Redesigning a minibinder against an XRE family transcriptional regulator

The binder covers a mostly helical surface of its target, an XRE family transcriptional regulator from Bacillota. Aliphatic and aromatic side chains form a hydrophobic patch there, with charged and polar groups alongside.

Target sequence: MVNVNKLKAKMVELGVNVDELSGRIGMDRATFYRRLSANGQTFLIKEADAISKELGMTREEVNEIFFSQFVA

Starting minibinder, 78 residues: SEEFLEQMLDAIVDDVKKRGGDPDDAAAYEKAFRPKVEDGAFSEEFVKELIEEGKKPSSPEGIKALYLEMIKKYMENQ

Here is the predicted structure of the unmutated complex.
Amino acid sequence: MVNVNKLKAKMVELGVNVDELSGRIGMDRATFYRRLSANGQTFLIKEADAISKELGMTREEVNEIFFSQFVA
Amino acid sequence: SEEFLEQMLDAIVDDVKKRGGDPDDAAAYEKAFRPKVEDGAFSEEFVKELIEEGKKPSSPEGIKALYLEMIKKYMENQ
């Protein structure tokens, strides 16, 4: 389960909006919005990987954002 | 990337441990892979294969190494 609120907070922290991020990772903007509106449940593993790398997420941030269902 | 998949698998192993399961016992992973079936990343058939292969005589590298290789191959075929 993706923690959409923490993902959005990370984007705000870096000053990166959906338009910029989707363009940088080669993802369609409308598709990105659909992922967010589905509470992040439909992000593909490759999409999450690309987002984590583009935003420079630490290992802890990746766990909290993309693997929250498995960690405390 | 392999690093991302390994981190995902590390989180799944931690989930097994939190549930009081044995991370070296394939049966302990049946529940731990459930979120990946629910989000569509893994098919039911693939998870059944993971469990079945994990029950076979173990390799020296252990069950996590087996699952990482199986997941890498699965993702390559998607």

At the start, the binder's first helix supplies most of the contacts, running from target D49 across I45, V62 and F67 to F70. All structures and changes in binding described here are computed predictions rather than experimental observations. Each round makes swaps in the working design, the best binder so far, and those swaps are dropped unless stated otherwise.

Round 1. F4Y+D15V alters two sites in helix 1. Binder F4 lies against target I45, A48, D49, V62 and F67, while binder D15 meets target F70. The variant is expected to be a much weaker binder, and it cannot be placed reliably on the target. Valine's poor fit to helices may contribute, but its effect cannot be separated from that of the added hydroxyl at position 4.

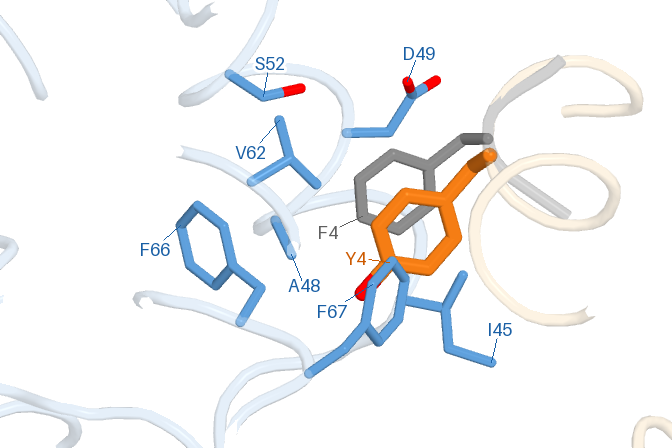
F4Y near target I45, A48, D49, V62 and F67, with the old side chain gray, the new one orange and target residues blue. Only one of the repeated predictions is pictured each time, with dashes for its possible hydrogen bonds; the discussion ignores those that don't recur across predictions.

Round 2. F4D+Q7N replaces the same ring and shortens binder Q7, which hydrogen-bonds to target N63 and the R59 backbone and rests against R59, V62 and F67. The pair is predicted to impair binding severely. No dependable bound arrangement emerges, plausibly because a carboxylate suits neither the hydrophobic patch nor the nearby target D49.

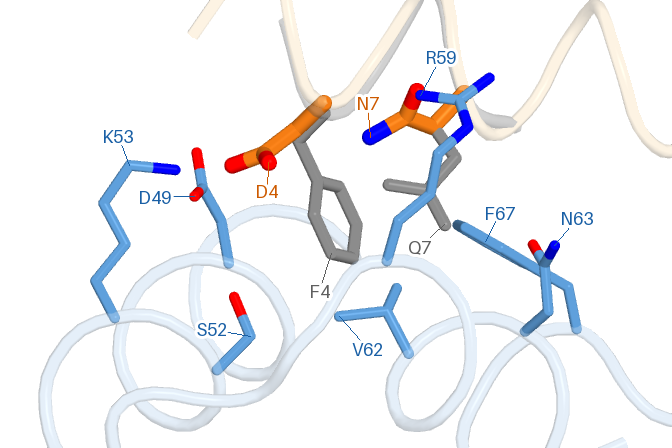
F4D+Q7N, overlaid on the earlier design's pose, with target D49, R59, V62, N63 and F67.

Round 3. In S1E+M75A, the old serine hydrogen-bonds to target D49 and K53, and the methionine in helix 4 contacts target I45. Predicted binding is essentially unchanged. Binder E1 keeps a backbone hydrogen bond to target D49 but brings a like charge close to it, and binder A75 still reaches target I45. New contacts from binder F42 and Q78 to that isoleucine may offset the repulsion.

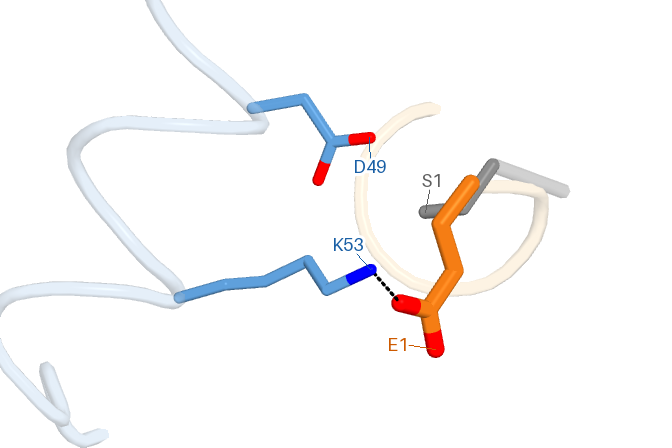
S1E beside target D49 and K53.

Round 4. K36L+F42L changes a helix 2 lysine lying against target F70 and a loop phenylalanine that only grazes target I45. This is expected to be a stronger binder, and it becomes the working design. Binder L36 keeps the F70 contact, L42 settles against target I45, and binder D39 gains hydrogen bonds to the backbone of target M1 and T42. Leucine probably fits these nonpolar spots more comfortably, though neither swap is tested alone.

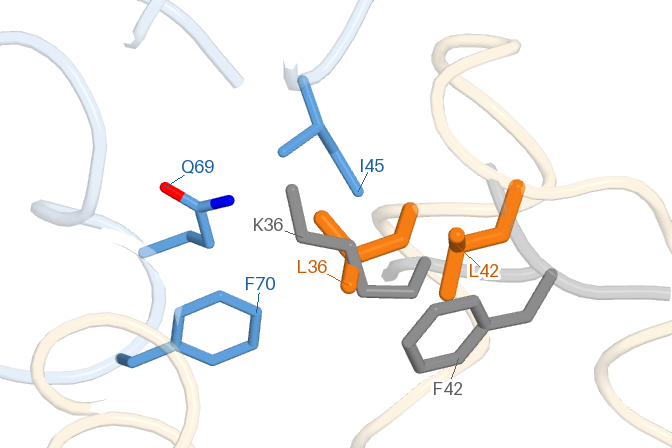
K36L+F42L with target I45, Q69 and F70.

Round 5. Of the sites in E2D+D15Y+P57F, only binder D15 has a steady partner, target F70. The combination is predicted to improve binding, and all three swaps are carried forward. Binder Y15 also lies against F70, while the other two still make no lasting contact. Pairing two aromatic rings is the likeliest benefit, although indirect effects from the other swaps remain possible.

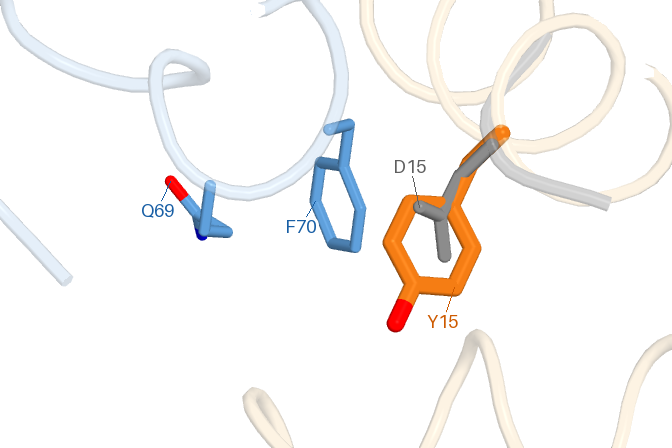
D15Y beside target Q69 and F70.

Round 6. A41G+M75Q+Q78F involves a loop alanine on target I45, a methionine on target I45 and K46, and a terminal glutamine brushing target L44 and K46. A much weaker binder is expected. Binder Q75 retains its partners and adds a backbone hydrogen bond to target K46, but binder G41 and F78 make only glancing contact. Glycine may both uncover target I45 and loosen the loop.

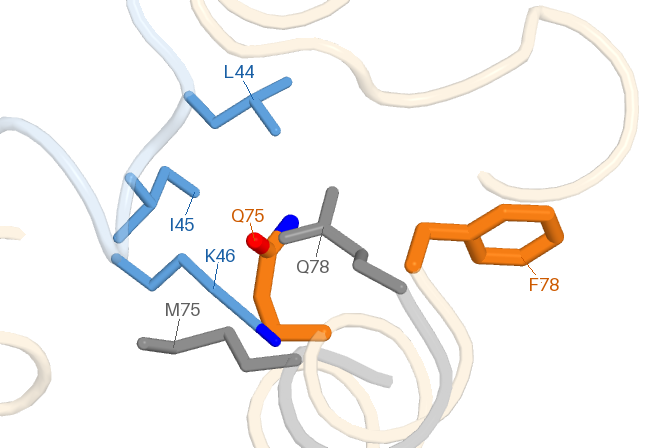
M75Q+Q78F with target L44, I45 and K46.

Round 7. I63K+L66A replaces two hydrophobic residues in helix 4, neither in steady contact with the target. The swaps are predicted to improve binding and join the working design. The new residues also stay off the interface, and the only addition is a contact between binder F4 and target M1. The contacts do not clearly explain the gain.

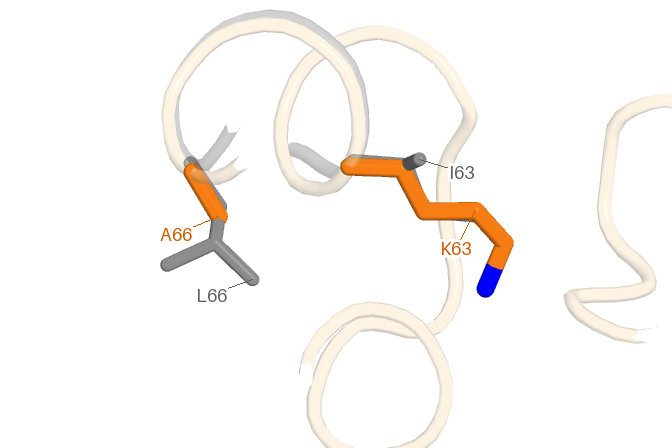
I63K+L66A, with no target residue near enough to draw.

Round 8. I12T+D39V acts on a helix 1 isoleucine touching target F70 and a helix 2 aspartate that touches target M1 and hydrogen-bonds to its backbone. The result is expected to be a far weaker binder. Binder T12 scarcely reaches F70, and V39 stays against M1 without the bond. Each site seems to receive unsuitable chemistry: a hydroxyl by a hydrophobic ring, and a hydrocarbon where a hydrogen bond was.

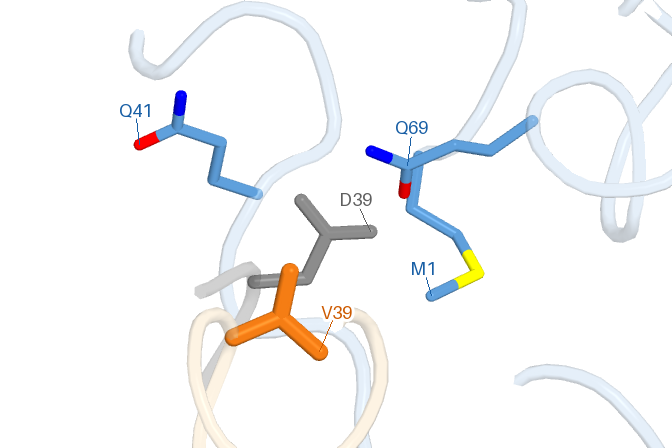
D39V with target M1, Q41 and Q69.

Round 9. P35A+L36G+L42V trims three binder residues: the proline meets target Q69 and F70, and the leucines meet target F70 and I45, respectively. This is predicted to impair binding greatly. None of the replacements holds a steady contact, and binder D39 lets go of target M1. The smaller residues probably cannot span the gap, and glycine may also destabilize helix 2.

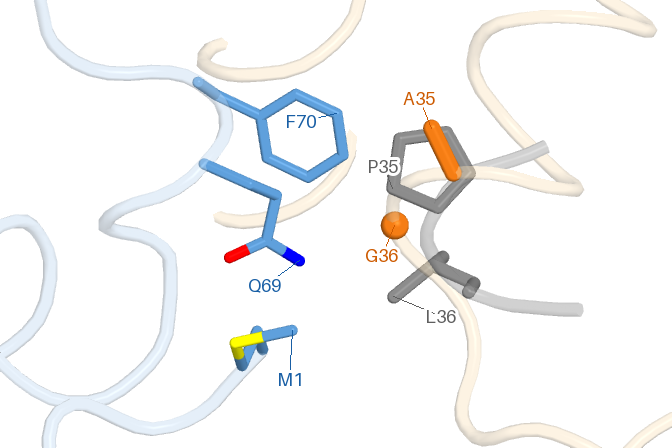
P35A+L36G with target M1, Q69 and F70.

Round 10. S1R+L36F enlarges the serine bonded to target D49 and K53 and the leucine beside target F70. The variant is expected to be a weaker binder. Binder F36 reaches both target F67 and F70, but binder R1 merely skims target K53, and binder P35 loses F70. The missing hydrogen bonds may outweigh the added ring, or the ring may crowd its neighbours.

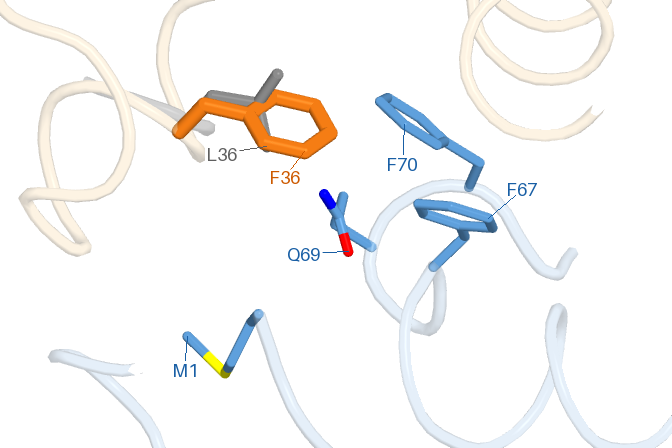
L36F with target M1, F67, Q69 and F70.

Round 11. M8Y+D39E changes a helix 1 methionine lying on target I45 and F67, along with the aspartate bonded to target M1. Together they are predicted to impair binding sharply. Binder Y8 adds target F70 to its partners, while E39 leaves M1 and only brushes target Q41 and F43. The longer acid may misplace its carboxylate, though the bulk of tyrosine could also matter.

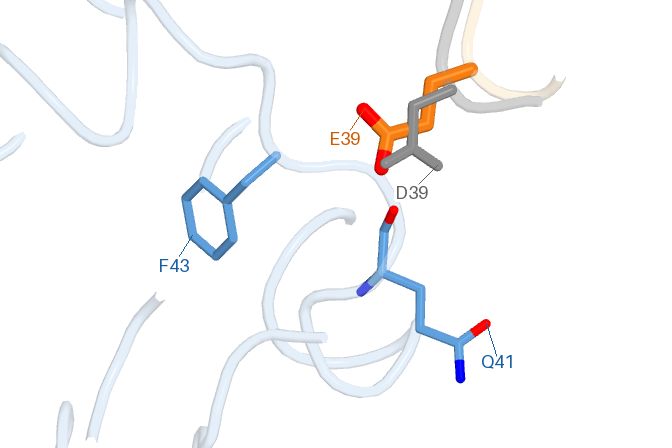
D39E near target Q41 and F43, with the old binder overlaid on the new pose.

Round 12. E3R+F4Y+Y15W falls entirely within helix 1. Binder E3 has no steady partner, Y15 meets target F70, and F4 sits among target M1, I45, A48, D49, S52, V62, F66 and F67. A stronger binder is expected, so the working design takes all three. Binder R3 hydrogen-bonds to the target M57 backbone, W15 covers F70, and Y4 keeps its site apart from M1 and I45. Binder S1 trades its earlier bonds for a backbone hydrogen bond to target K53. The arginine's reach and the broader indole ring may both help. F4Y also appears in round 1, so that loss probably reflects D15V or the different sequence context.

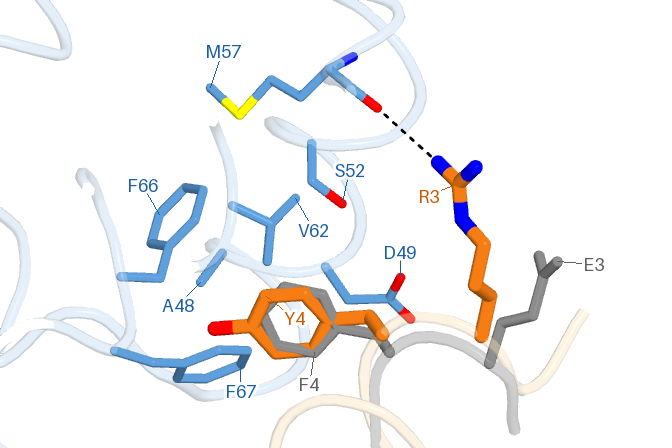
E3R+F4Y with target A48, D49, S52, M57, V62, F66 and F67.

Round 13. Y4N+Q78W replaces the tyrosine nestled among target A48, D49, S52, V62, F66 and F67, and the glutamine now resting on target L44 and K46. The pair is predicted to impair binding heavily, leaving no trustworthy placement on the target. As in round 2, a small polar residue at position 4 probably cannot stand in for a ring.

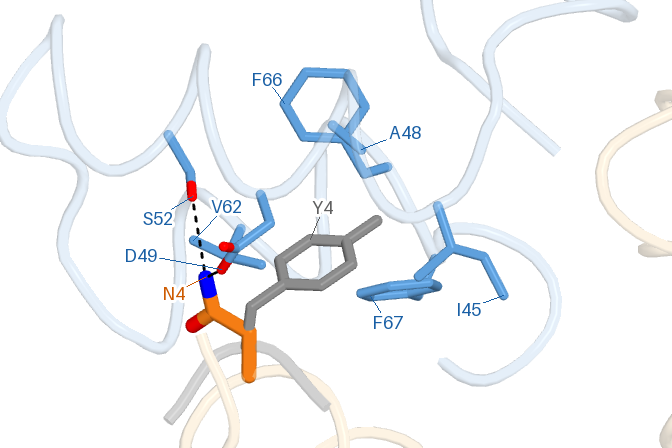
Y4N with target A48, D49, S52, V62, F66 and F67.

Round 14. R3G+K18G+I71E removes the arginine bonded to target M57, a lysine lightly touching target V71 and a helix 4 isoleucine just reaching target I45. This is expected to be a much weaker binder. All three sites now lack steady contacts. Beyond the lost hydrogen bond, two glycines probably make helix 1 less stable.

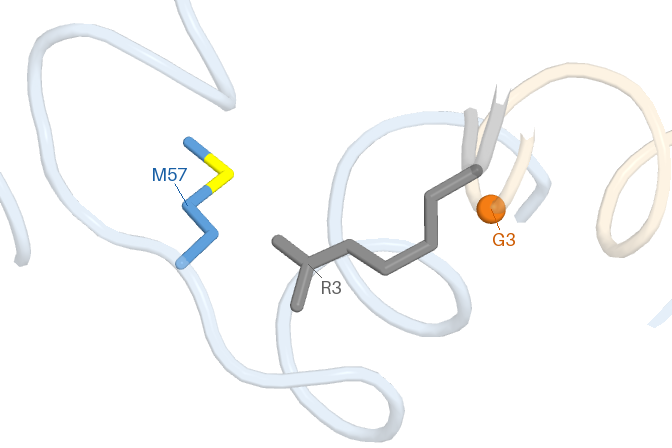
R3G beside target M57.

Round 15. Y4E+W15E+D39E puts glutamate in place of the ring near target V62, F66 and F67, the ring on target F70, and the aspartate engaging target M1, Q41 and T42. The swaps are predicted to impair binding drastically, and the binder's position becomes uncertain. Replacing both aromatics with charges would be expected to make covering the hydrophobic patch costly.

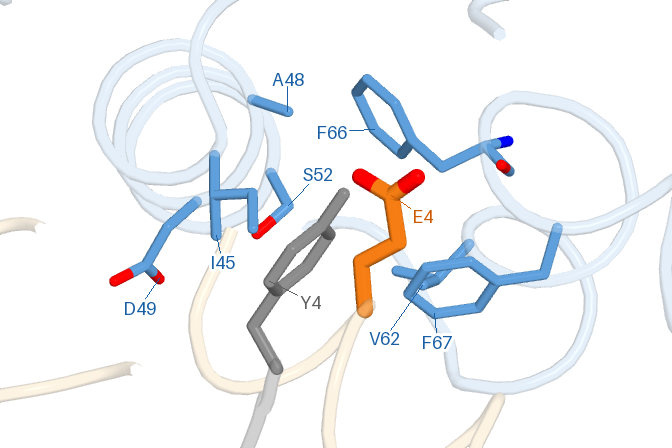
Y4E, overlaid on the earlier design's pose, with target I45, D49, V62, F66 and F67.

Round 16. R3E+Y4F+W15F revisits the arginine bonded to target M57, the tyrosine beside target F66 and F67, and the tryptophan on target F70. A far weaker binder is expected. The binder shifts, and its bonds to target M57 and M1 disappear, although F4 regains target I45, F15 still meets F70, and S1 recovers its original bonds. Aromatic rings alone seem insufficient; the lost hydrogen bonds and the smaller ring at position 15 may each contribute.

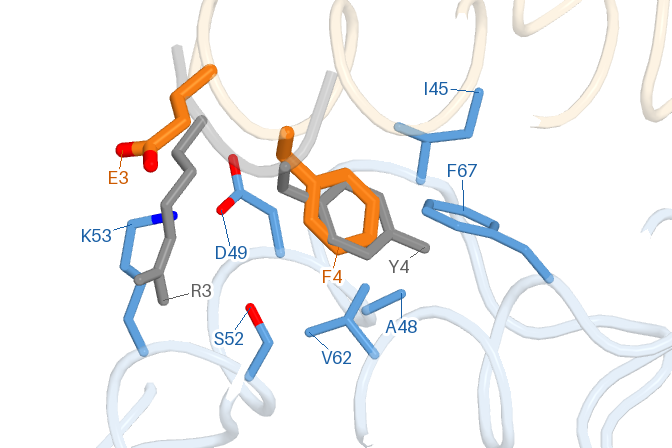
R3E+Y4F with target I45, D49, S52, K53, V62 and F67.

Round 17. L5E+K18R changes two helix 1 residues in faint contact with target I45 and V71, respectively. The combination is predicted to impair binding substantially. Binder R18 gains a hydrogen bond to the target F70 backbone, but E5 has no steady partner and R3 loses its bond to target M57. A charge in place of leucine may disturb how the helix sits.

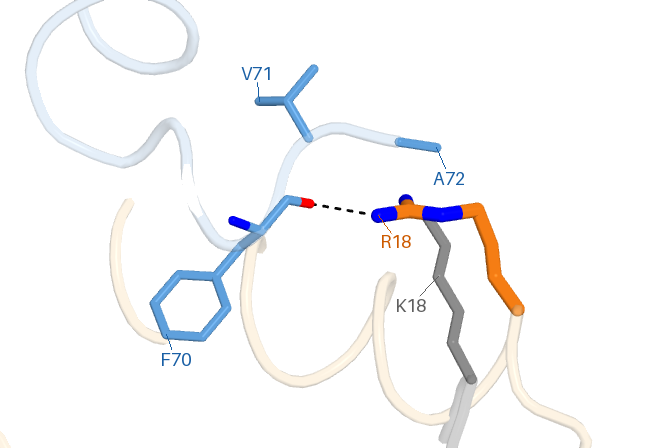
K18R with target F70, V71 and A72.

Round 18. Q7N+D10E+D39E alters length while keeping each functional group. Binder Q7 bonds to target R59 and N63, D10 forms a salt bridge with R59, and D39 bonds to target M1 and T42. The variant is expected to be a much weaker binder. The salt bridge and the M1 bond survive, but binder N7 loses both hydrogen bonds and its contacts with target V62 and F67, and E39 loses the T42 bond. Precise reach appears to matter here.

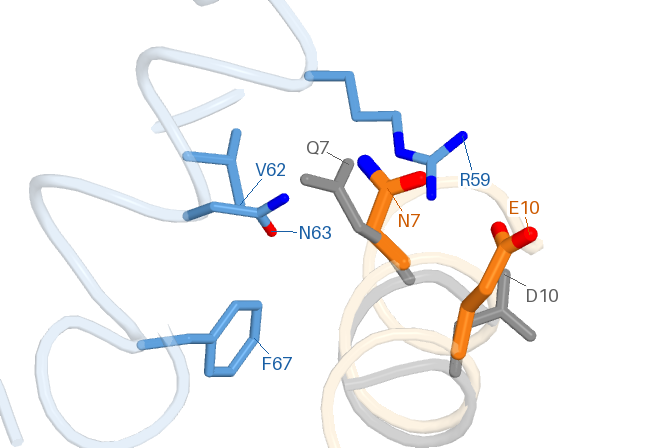
Q7N+D10E with target R59, V62, N63 and F67.

Round 19. A32Y+P35Q changes two helix 2 residues that skim target F70, the proline also grazing target Q69. The swaps are predicted to impair binding greatly. Both new side chains lie against F70, while binder A11 loses that ring and binder D39 loses target Q41. The added bulk may displace existing contacts.

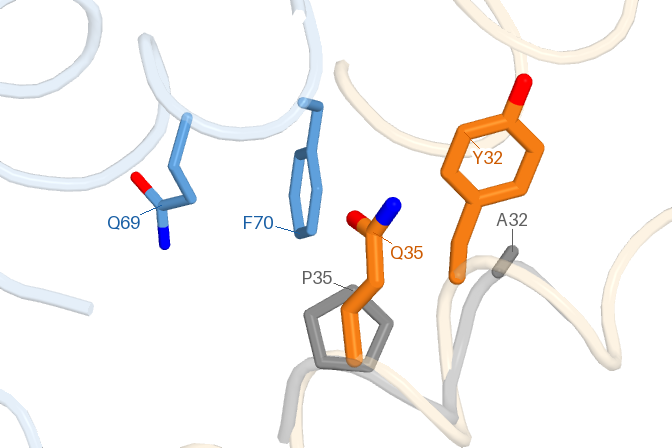
A32Y+P35Q with target Q69 and F70.

The best design overall is the working design from round 12, which is expected to be a much stronger binder than the start. It carries E2D+E3R+F4Y+D15W+K36L+F42L+P57F+I63K+L66A.

Final sequence: SDRYLEQMLDAIVDWVKKRGGDPDDAAAYEKAFRPLVEDGALSEEFVKELIEEGKKFSSPEGKKAAYLEMIKKYMENQ

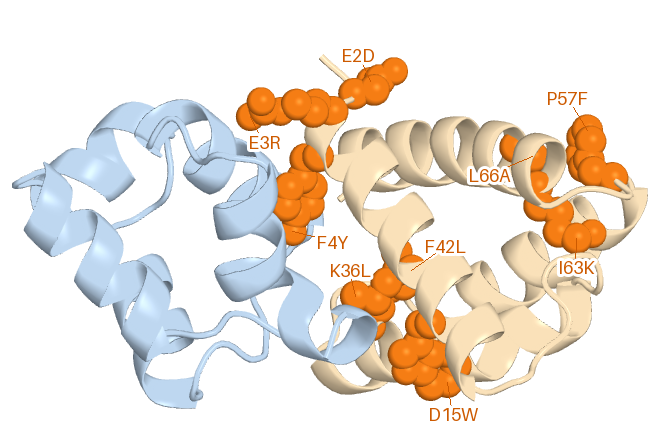
The final complex, with the target pale blue, the binder pale orange and side chains that differ from the start as orange spheres.

Because every round combines swaps, preferences at single positions are inferences. The predictions favor a binder that covers the hydrophobic patch with an aromatic ring at position 4, near target V62, F66 and F67, and a large aromatic at position 15, on target F70. Moderate nonpolar side chains complete the cover: binder A11, I12 and L36 around target F70, and binder M8, A41, L42 and M75 around target I45.

At the edges, the predictions favor polar groups of suitable length: binder R3 for the target M57 backbone, Q7 for target N63 and the R59 backbone, an acid at position 10 for target R59, and binder D39 for target M1 and T42. They disfavor small polar or acidic residues at position 4, glycine in the contacting helices and loop, shrinking the leucines at 36 and 42, and extra bulk on helix 2 beside target F70. Even conservative changes of length at positions 7 and 39 appear only in designs predicted to bind much more weakly.